Side-chain chemistry at an antibody interface with a transferrin-binding protein B barrel domain

How can an antibody fit a surface where exposed, glycine-rich backbone lies among small hydrophobic patches and charges of both signs? Binding displaces water, so polar groups that become buried need new partners. This is the problem posed by a transferrin-binding protein B C-lobe/N-lobe beta barrel domain-containing protein from Hyphomicrobiales.

Target sequence, possibly one domain of the protein: MPTLTLKAQAGTFTGTWVYRSFGVSASPKDTLAKLALGLNELSLMEQGGKIAGKRTGQGVSYDLVGNSFYAAKQGASLRLHGTATIGGKAYNYDYFGYLMPSWGVGGNEPDTILGTVLRSDPANPSNAPLIASFAATREAAK

Starting antibody Fv: VH: QVQLVQSGAEVKKPGASVKVSCKAFGYTFTDYDIHWVRQAPGQGLEWVGWIITDDGVANYAQKFQGRVTMTRDTSISTAYMELSRLRSDDTAVYYCARPSEGEFGLAIWGQGTMVTVSS VL: DIQMTQSPSSVSASVGDRVTIACRASESVFKNLNWYQQRPGKAPQLLIYAASSLQSGVPSRFSGSGSGTDFTLTINSLQPEDFATYYCQQGHNLPATFGGGTKLEIK

Here is the predicted structure of the unmutated complex.
């Protein structure tokens, strides 16, 4: 019976991650392209429970700031806010993610963060946020 | 069938403007951005800019900033590129193109529009 | 702007040969590198996206590799229809610059 291993330590989120997101629409009319939001580089630096970083791709780079959280029975999680300006318009994203626990079997799976990302429009806060799922897989150090 | 169809060839004098259209068929126009790429005769590909078809926000390569305007009309699924103050070195085939799912690489290309600038 | 340098600028090869084309970015573009084929008089066609993913309908003799600044397109067992010009393009930062092209000619 596999034992879930707590991996929560200072610096757990530091590194380069291969980021993808997908829309969570329930409509049968949604295309795969509308659901898939691209492949991005997610670069994170964690120090003292704080995270800074960038999400870059598709011609845009978002500045990320936020926090990590560690709990003995819940593992490691993060909460990030990302901002960018494109063509004079502000774009804002909030991320809520968790480090996926190791199954302890077969052993060579890269670390993966799973979570939810929300796009908000702070200039028009009554607009409904765009919600997506994301996965980020740790890239091997080069 | 997913397709982009462009307006016909144009011959212009230096100093004039040209407006090229790109009509989308077979998909929801506002789901994908439109890119514009040009190719001078015998030369390589050059990215001109893109437009986010959903909200009309555009970004241009620095070389074209101030001379190019990209717009769209969502009611007829059509993107436009207008290039002003034409010079002889603007002679090229101008393509519109759309990314694949997930906004990777430019999977769908228009047939191209030849713009010739001659005195 | 990120400069994309392709090498060689041209290559002569025979049907059945293996050809490798290189593309170097002036700064990291992560995995956001695309490859296109352009036959004379035609619009470009996407071959490879995200450095190594094969576009639907593209023959398996084409492959891409690399990450960061150094990328390679490989064509195994050249066919007559493969004689064309090949371009790389980065999609990481604006402007989404293309390489200068590599012309593949029959020997």

All structures and binding outcomes here are computational estimates, and none has been measured. The antibody chains are VH and VL, each numbered sequentially as shown. Every variant is built on and compared with the baseline, the best design up to that point.

1. Q: What follows from VH Asp55→Glu in CDR-H2 with VL Asn32→Ser in CDR-L1? A: Predicted affinity decreases, and the baseline stays. VH Asp55 forms a salt bridge with target Lys89 and a hydrogen bond to Tyr91, while VL Asn32 only grazes the target. Glutamate keeps the charge but may reach too far. The variant has no reliable pose, however, and either substitution could be responsible.

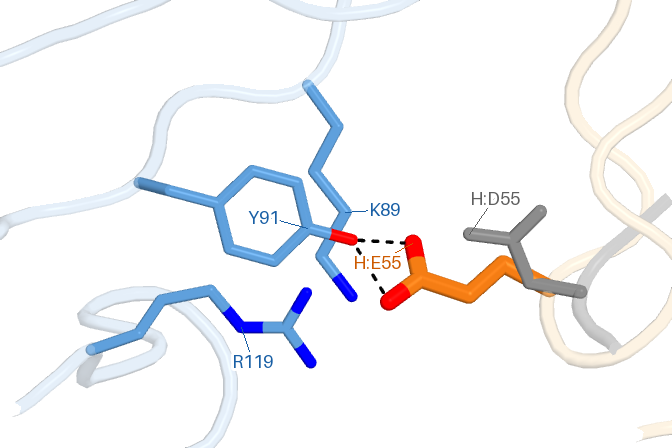
VH Asp55→Glu near target Lys89 and Tyr91, with the old side chain gray, the new one orange and target residues blue. Each close-up shows one of several predicted models, with close polar atoms joined by dashes; a bond that most other predictions lack is treated as absent in the text.

2. Q: How does VH Asn59→Arg in CDR-H2 fare alongside VL Asn32→Thr? A: The variant is predicted to bind more weakly and is dropped. VH Asn59 lightly touches target Ile86 and Gly87, and VL Asn32 brushes target Leu39 and Thr56 through Gln58. A long, charged arginine may suit the isoleucine poorly, but the new contacts are uncertain and the two effects cannot be separated.

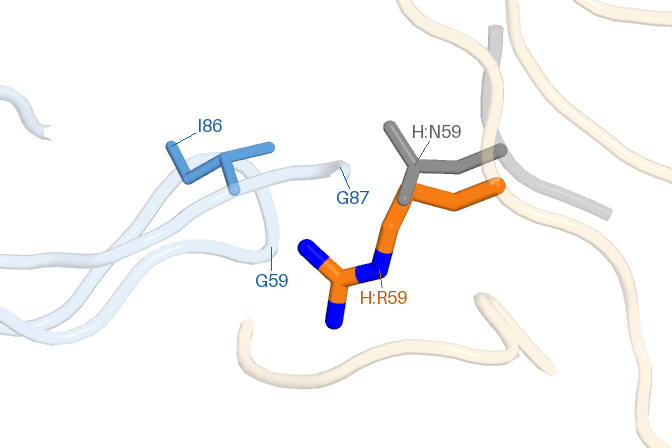
VH Asn59→Arg near target Gly59, Ile86 and Gly87.

3. Q: What does VH Glu101→Trp do in CDR-H3? A: It is inferior by the score, so glutamate stays. The original side chain just reaches Ala33 in a target helix. Tryptophan cannot be placed with confidence; its bulk or the loss of negative charge may be unfavorable.

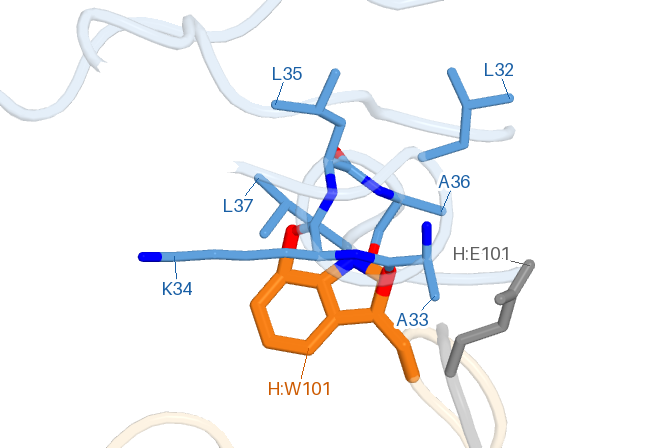
VH Glu101→Trp beside target Leu32 through Leu37.

4. Q: What about VH Tyr32→Phe in CDR-H1 with VL Phe30→Ile in CDR-L1? A: Predicted affinity decreases, and neither is kept. VH Tyr32 has no consistent target contact, whereas VL Phe30 rests against target strand residues Val18, Asn40 and Glu41. Losing that flat ring is the likelier cause, though there is no dependable model of the variant to check.

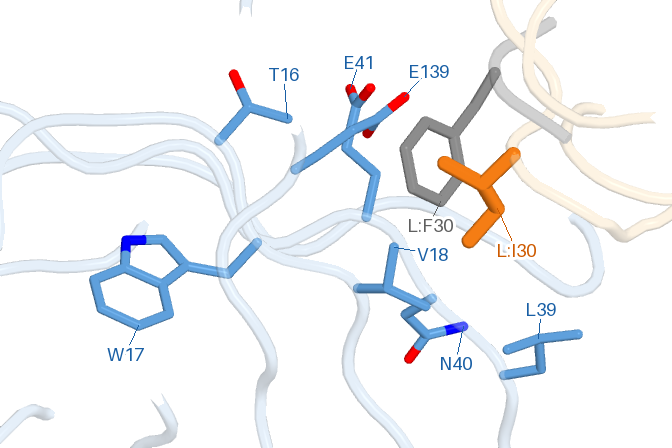
VL Phe30→Ile near target Val18, Asn40 and Glu41.

5. Q: How does VH Phe104→Asn in CDR-H3 compare? A: It is predicted to bind more tightly and becomes the baseline. Phenylalanine lies against target Arg20, Gly38 and Leu39, while asparagine only skims Gln58. Meanwhile, VL Phe30 gains packing with target Leu39. Removing the bulky ring may let neighboring loops settle more comfortably, so a contact need not be a beneficial one.

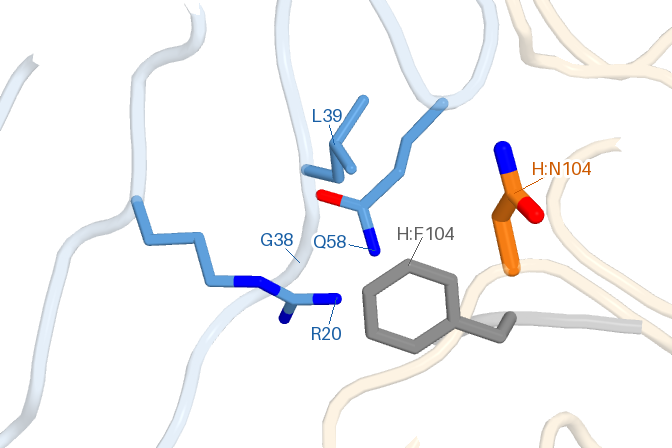
VH Phe104→Asn with target Arg20, Gly38, Leu39 and Gln58.

6. Q: What happens with VL Asn32→Val alone? A: Predicted affinity is about the same, and the baseline stays. Both side chains meet the target only lightly. Elsewhere, the model gains contacts with target Ala33, Val18 and Glu139, but loses VH Trp50's packing with target Val60 and VH Asp55's bonds to target Lys89 and Tyr91. These shifts may cancel out.

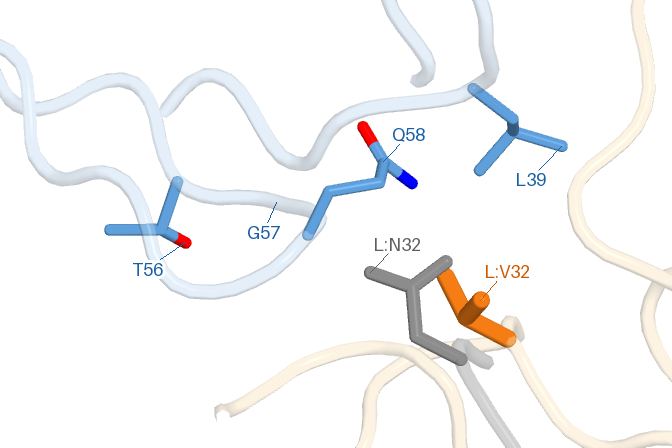
VL Asn32→Val near target Leu39, Thr56 and Gly57.

7. Q: What is the effect of VH Asp55→Gly and VH Val57→Ala, both in CDR-H2? A: The variant is roughly level by the score and is not adopted. Glycine trades aspartate's salt bridge and hydrogen bond for a backbone hydrogen bond to target Lys89. Alanine retains valine's contact with that lysine but loses target Ile86 and Gly87. The backbone bond may compensate, suggesting that the salt bridge is replaceable in this setting.

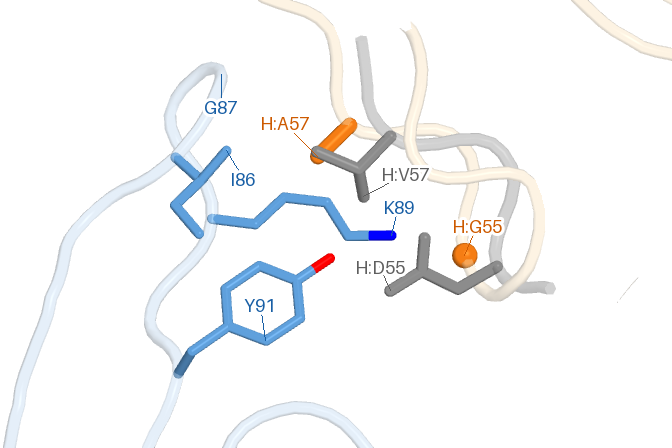
VH Asp55→Gly and Val57→Ala with target Ile86, Gly87, Lys89 and Tyr91.

8. Q: How do VH Val57→His and VL Phe30→Lys perform together? A: The variant is predicted to bind far more weakly and is discarded. Valine packs against target Ile86, Gly87 and Lys89, and phenylalanine covers target Val18 and Leu39 through Glu41. No trustworthy pose emerges, but more polar side chains could disrupt either patch.

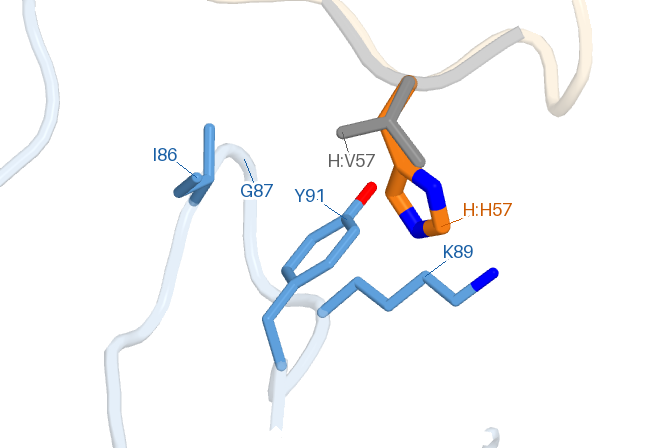
VH Val57→His, overlaid on the baseline pose, near target Ile86, Gly87 and Lys89.

9. Q: What results from VH Asp55→Ala with VH Glu101→Val? A: Predicted affinity decreases, so both acids stay. In the baseline, the aspartate bonds to target Lys89 and Tyr91, and the glutamate lies against target Lys34. Removing negative charges near lysines may be costly. Still, the new geometry is uncertain, and variant 7 shows that losing this aspartate is not always penalized.

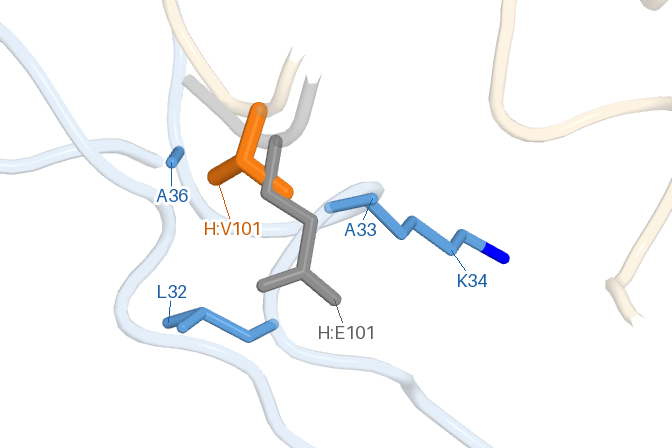
VH Glu101→Val near target Ala33 and Lys34.

10. Q: What about VH Glu103→Gly in CDR-H3 with VL Lys31→Tyr in CDR-L1? A: Predicted affinity increases, and both enter the baseline. Tyrosine replaces lysine's salt bridge to target Glu139 with a hydrogen bond. VH position 103 grazes target Gln58 before and after, while VH Gly102 gains a backbone hydrogen bond with target Ala33. Added loop flexibility or the tyrosine's fit could explain the gain.

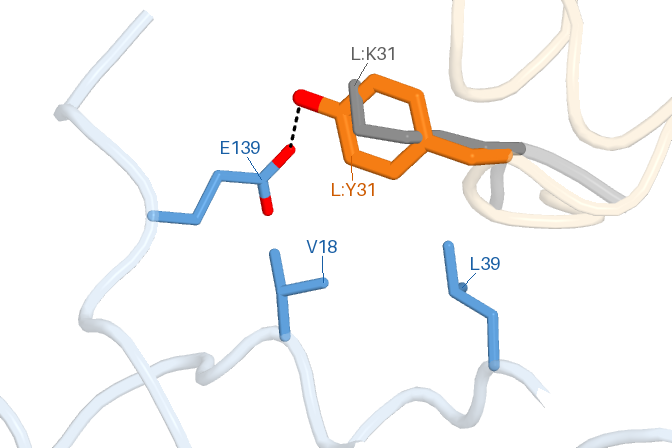
VL Lys31→Tyr with target Val18, Leu39 and Glu139.

11. Q: Where does VL His92→Asn in CDR-L3 rank? A: It is inferior by the score, and histidine stays. Histidine hydrogen-bonds to target Glu41, packs against Thr56 and pairs its backbone with Gly59. Asparagine keeps only glancing contacts, probably because it lacks the ring's reach and surface. Elsewhere, VH Asn104 gains a hydrogen bond to target Gln58, while VH Gly102 loses its bond to target Ala33.

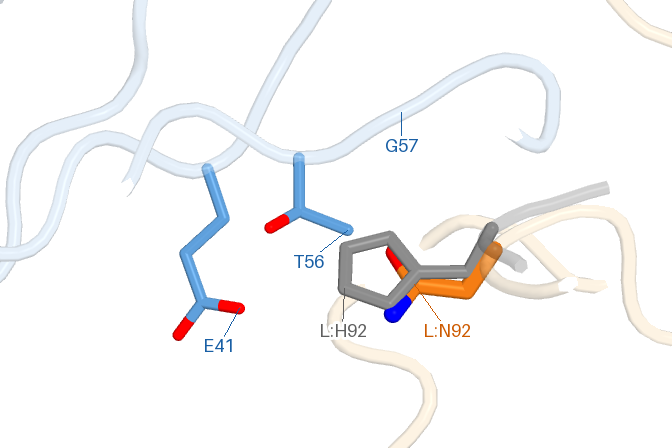
VL His92→Asn near target Glu41, Thr56 and Gly57.

12. Q: What do VH Trp50→Met and VH Val57→Trp do in CDR-H2? A: Predicted affinity decreases sharply, and the baseline holds. VH Trp50 covers target Val60 and Ile86, and VH Val57 meets that same isoleucine. The variant's placement is unresolved, but it may remove a broad hydrophobic face at one position and crowd the target loop at the other.

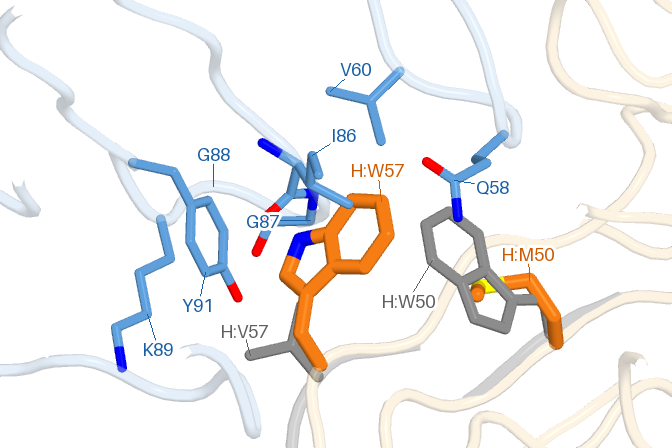
VH Trp50→Met and Val57→Trp, overlaid on the baseline pose, near target Val60, Ile86 and Lys89.

13. Q: How does VH Trp50→His fare alone? A: It is predicted to bind far more weakly and is rejected. Here the effect belongs to a single position. Although the new contacts are unknown, a smaller, more polar ring probably cannot replace tryptophan's coverage of target Val60 and Ile86.

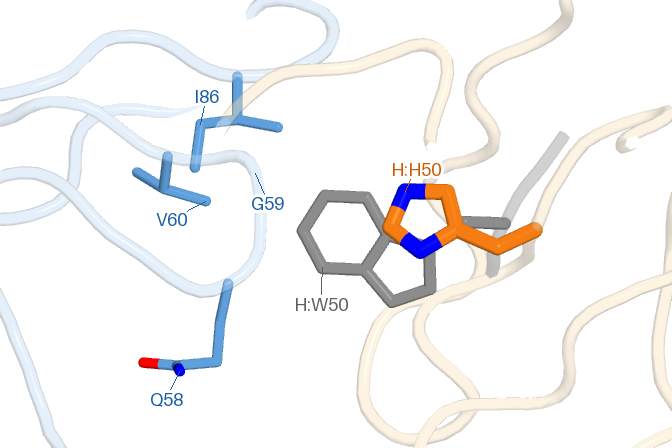
VH Trp50→His near target Gly59, Val60 and Ile86.

14. Q: What follows from VH Asp54→Thr in CDR-H2? A: Predicted affinity is essentially unchanged, so aspartate stays. Packing against target Pro125 gives way to packing and a hydrogen bond with Asn127, while VH Gly102 loses its bond to target Ala33. The position seems to accept either small polar side chain.

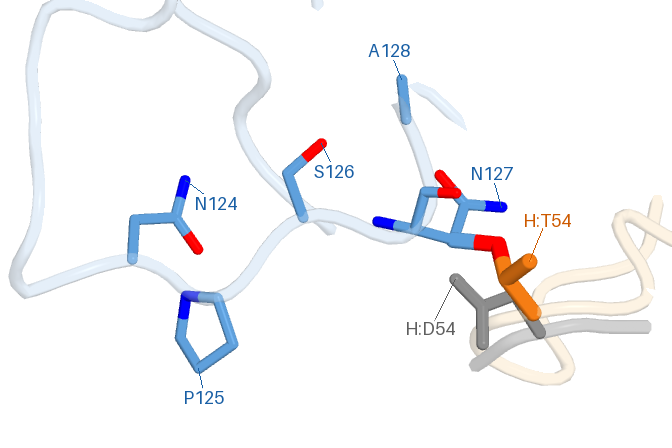
VH Asp54→Thr near target Pro125 and Asn127.

15. Q: How does VH Val57→Ile combine with VL His92→Phe? A: The pair is far inferior by the score and is dropped. Phenylalanine cannot reproduce histidine's hydrogen bond to target Glu41, a plausible cost given variant 11. Isoleucine may also crowd valine's spot beside target Ile86, Gly87 and Lys89. No reliable structure distinguishes these explanations.

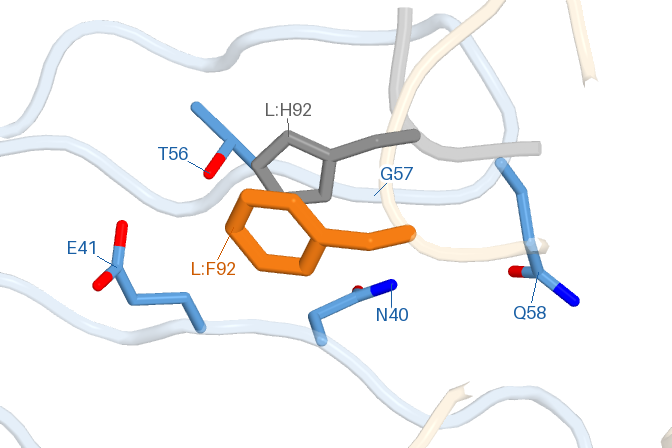
VL His92→Phe near target Glu41 and Thr56.

16. Q: What happens when VH Asp55→Asn joins VL Ala50→Lys in CDR-L2? A: Predicted affinity decreases greatly, and neither is retained. Neutral asparagine cannot keep the salt bridge to target Lys89, though variant 7 tolerates that loss. VL Ala50 has no stable target contact, but lysine adds bulk and charge. With the pose uncertain, the contacts do not explain so large a drop.

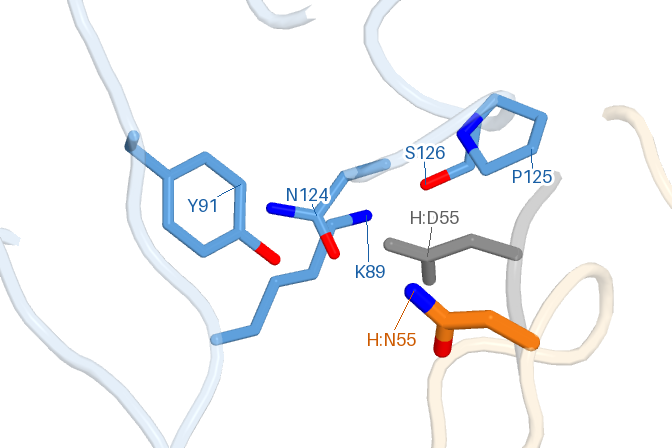
VH Asp55→Asn near target Lys89, Tyr91 and Pro125.

17. Q: What is the effect of VL Asn93→His and VL Leu94→Ala in CDR-L3? A: The variant is predicted to bind more tightly and becomes the baseline. Histidine brushes target Thr56 and Gly59 as asparagine does, without reaching Ser61. Alanine preserves leucine's packing against target Gly59, and VH Gly102 loses its bond to target Ala33. These contacts offer no clear reason for the gain.

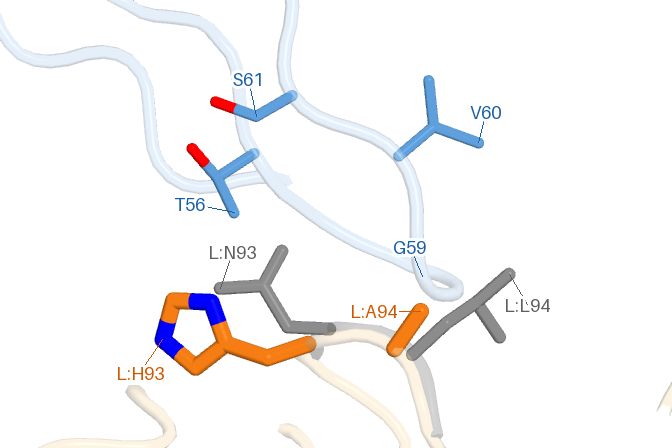
VL Asn93→His and Leu94→Ala with target Thr56, Gly59, Val60 and Ser61.

Variant 17 is the best overall, carrying VH Glu103→Gly and Phe104→Asn with VL Lys31→Tyr, Asn93→His and Leu94→Ala. It is predicted to bind far more tightly than the start, and its modelled interface is moderately confident.

Final design: VH: QVQLVQSGAEVKKPGASVKVSCKAFGYTFTDYDIHWVRQAPGQGLEWVGWIITDDGVANYAQKFQGRVTMTRDTSISTAYMELSRLRSDDTAVYYCARPSEGGNGLAIWGQGTMVTVSS VL: DIQMTQSPSSVSASVGDRVTIACRASESVFYNLNWYQQRPGKAPQLLIYAASSLQSGVPSRFSGSGSGTDFTLTINSLQPEDFATYYCQQGHHAPATFGGGTKLEIK

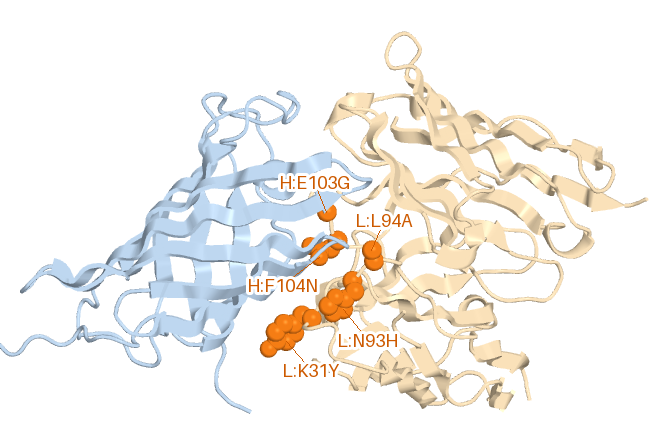
The final complex, with the target pale blue, the binder pale orange and side chains that differ from the start as orange spheres.

What does this target want from a binder? Most clearly, the predictions favor a large aromatic at VH 50, over target Val60, and histidine at VL 92, where it can both pack against target Thr56 and bond to Glu41. In the final model, backbone hydrogen bonds from VL Gly91 and His92 also hold the target's Gln58–Gly59 loop.

Paired substitutions give more tentative support to phenylalanine at VL 30 over the target strands, tyrosine at VL 31 near target Glu139, and a compact hydrophobic residue at VH 57. The same is true of glycine at VH 103, histidine at VL 93 and alanine at VL 94. Aspartate at VH 55 suits target Lys89 and Tyr91, although glycine does about as well when paired with VH Ala57.

The predictions argue against tryptophan at VH 101 and prefer a small polar asparagine to phenylalanine at VH 104. Enlarging VH 57 also looks risky: every such variant is predicted to bind far more weakly, though each carries a second substitution. Overall, they favor keeping the rings at VH 50, VL 30 and VL 92 while limiting bulk at VH 101, 103 and 104.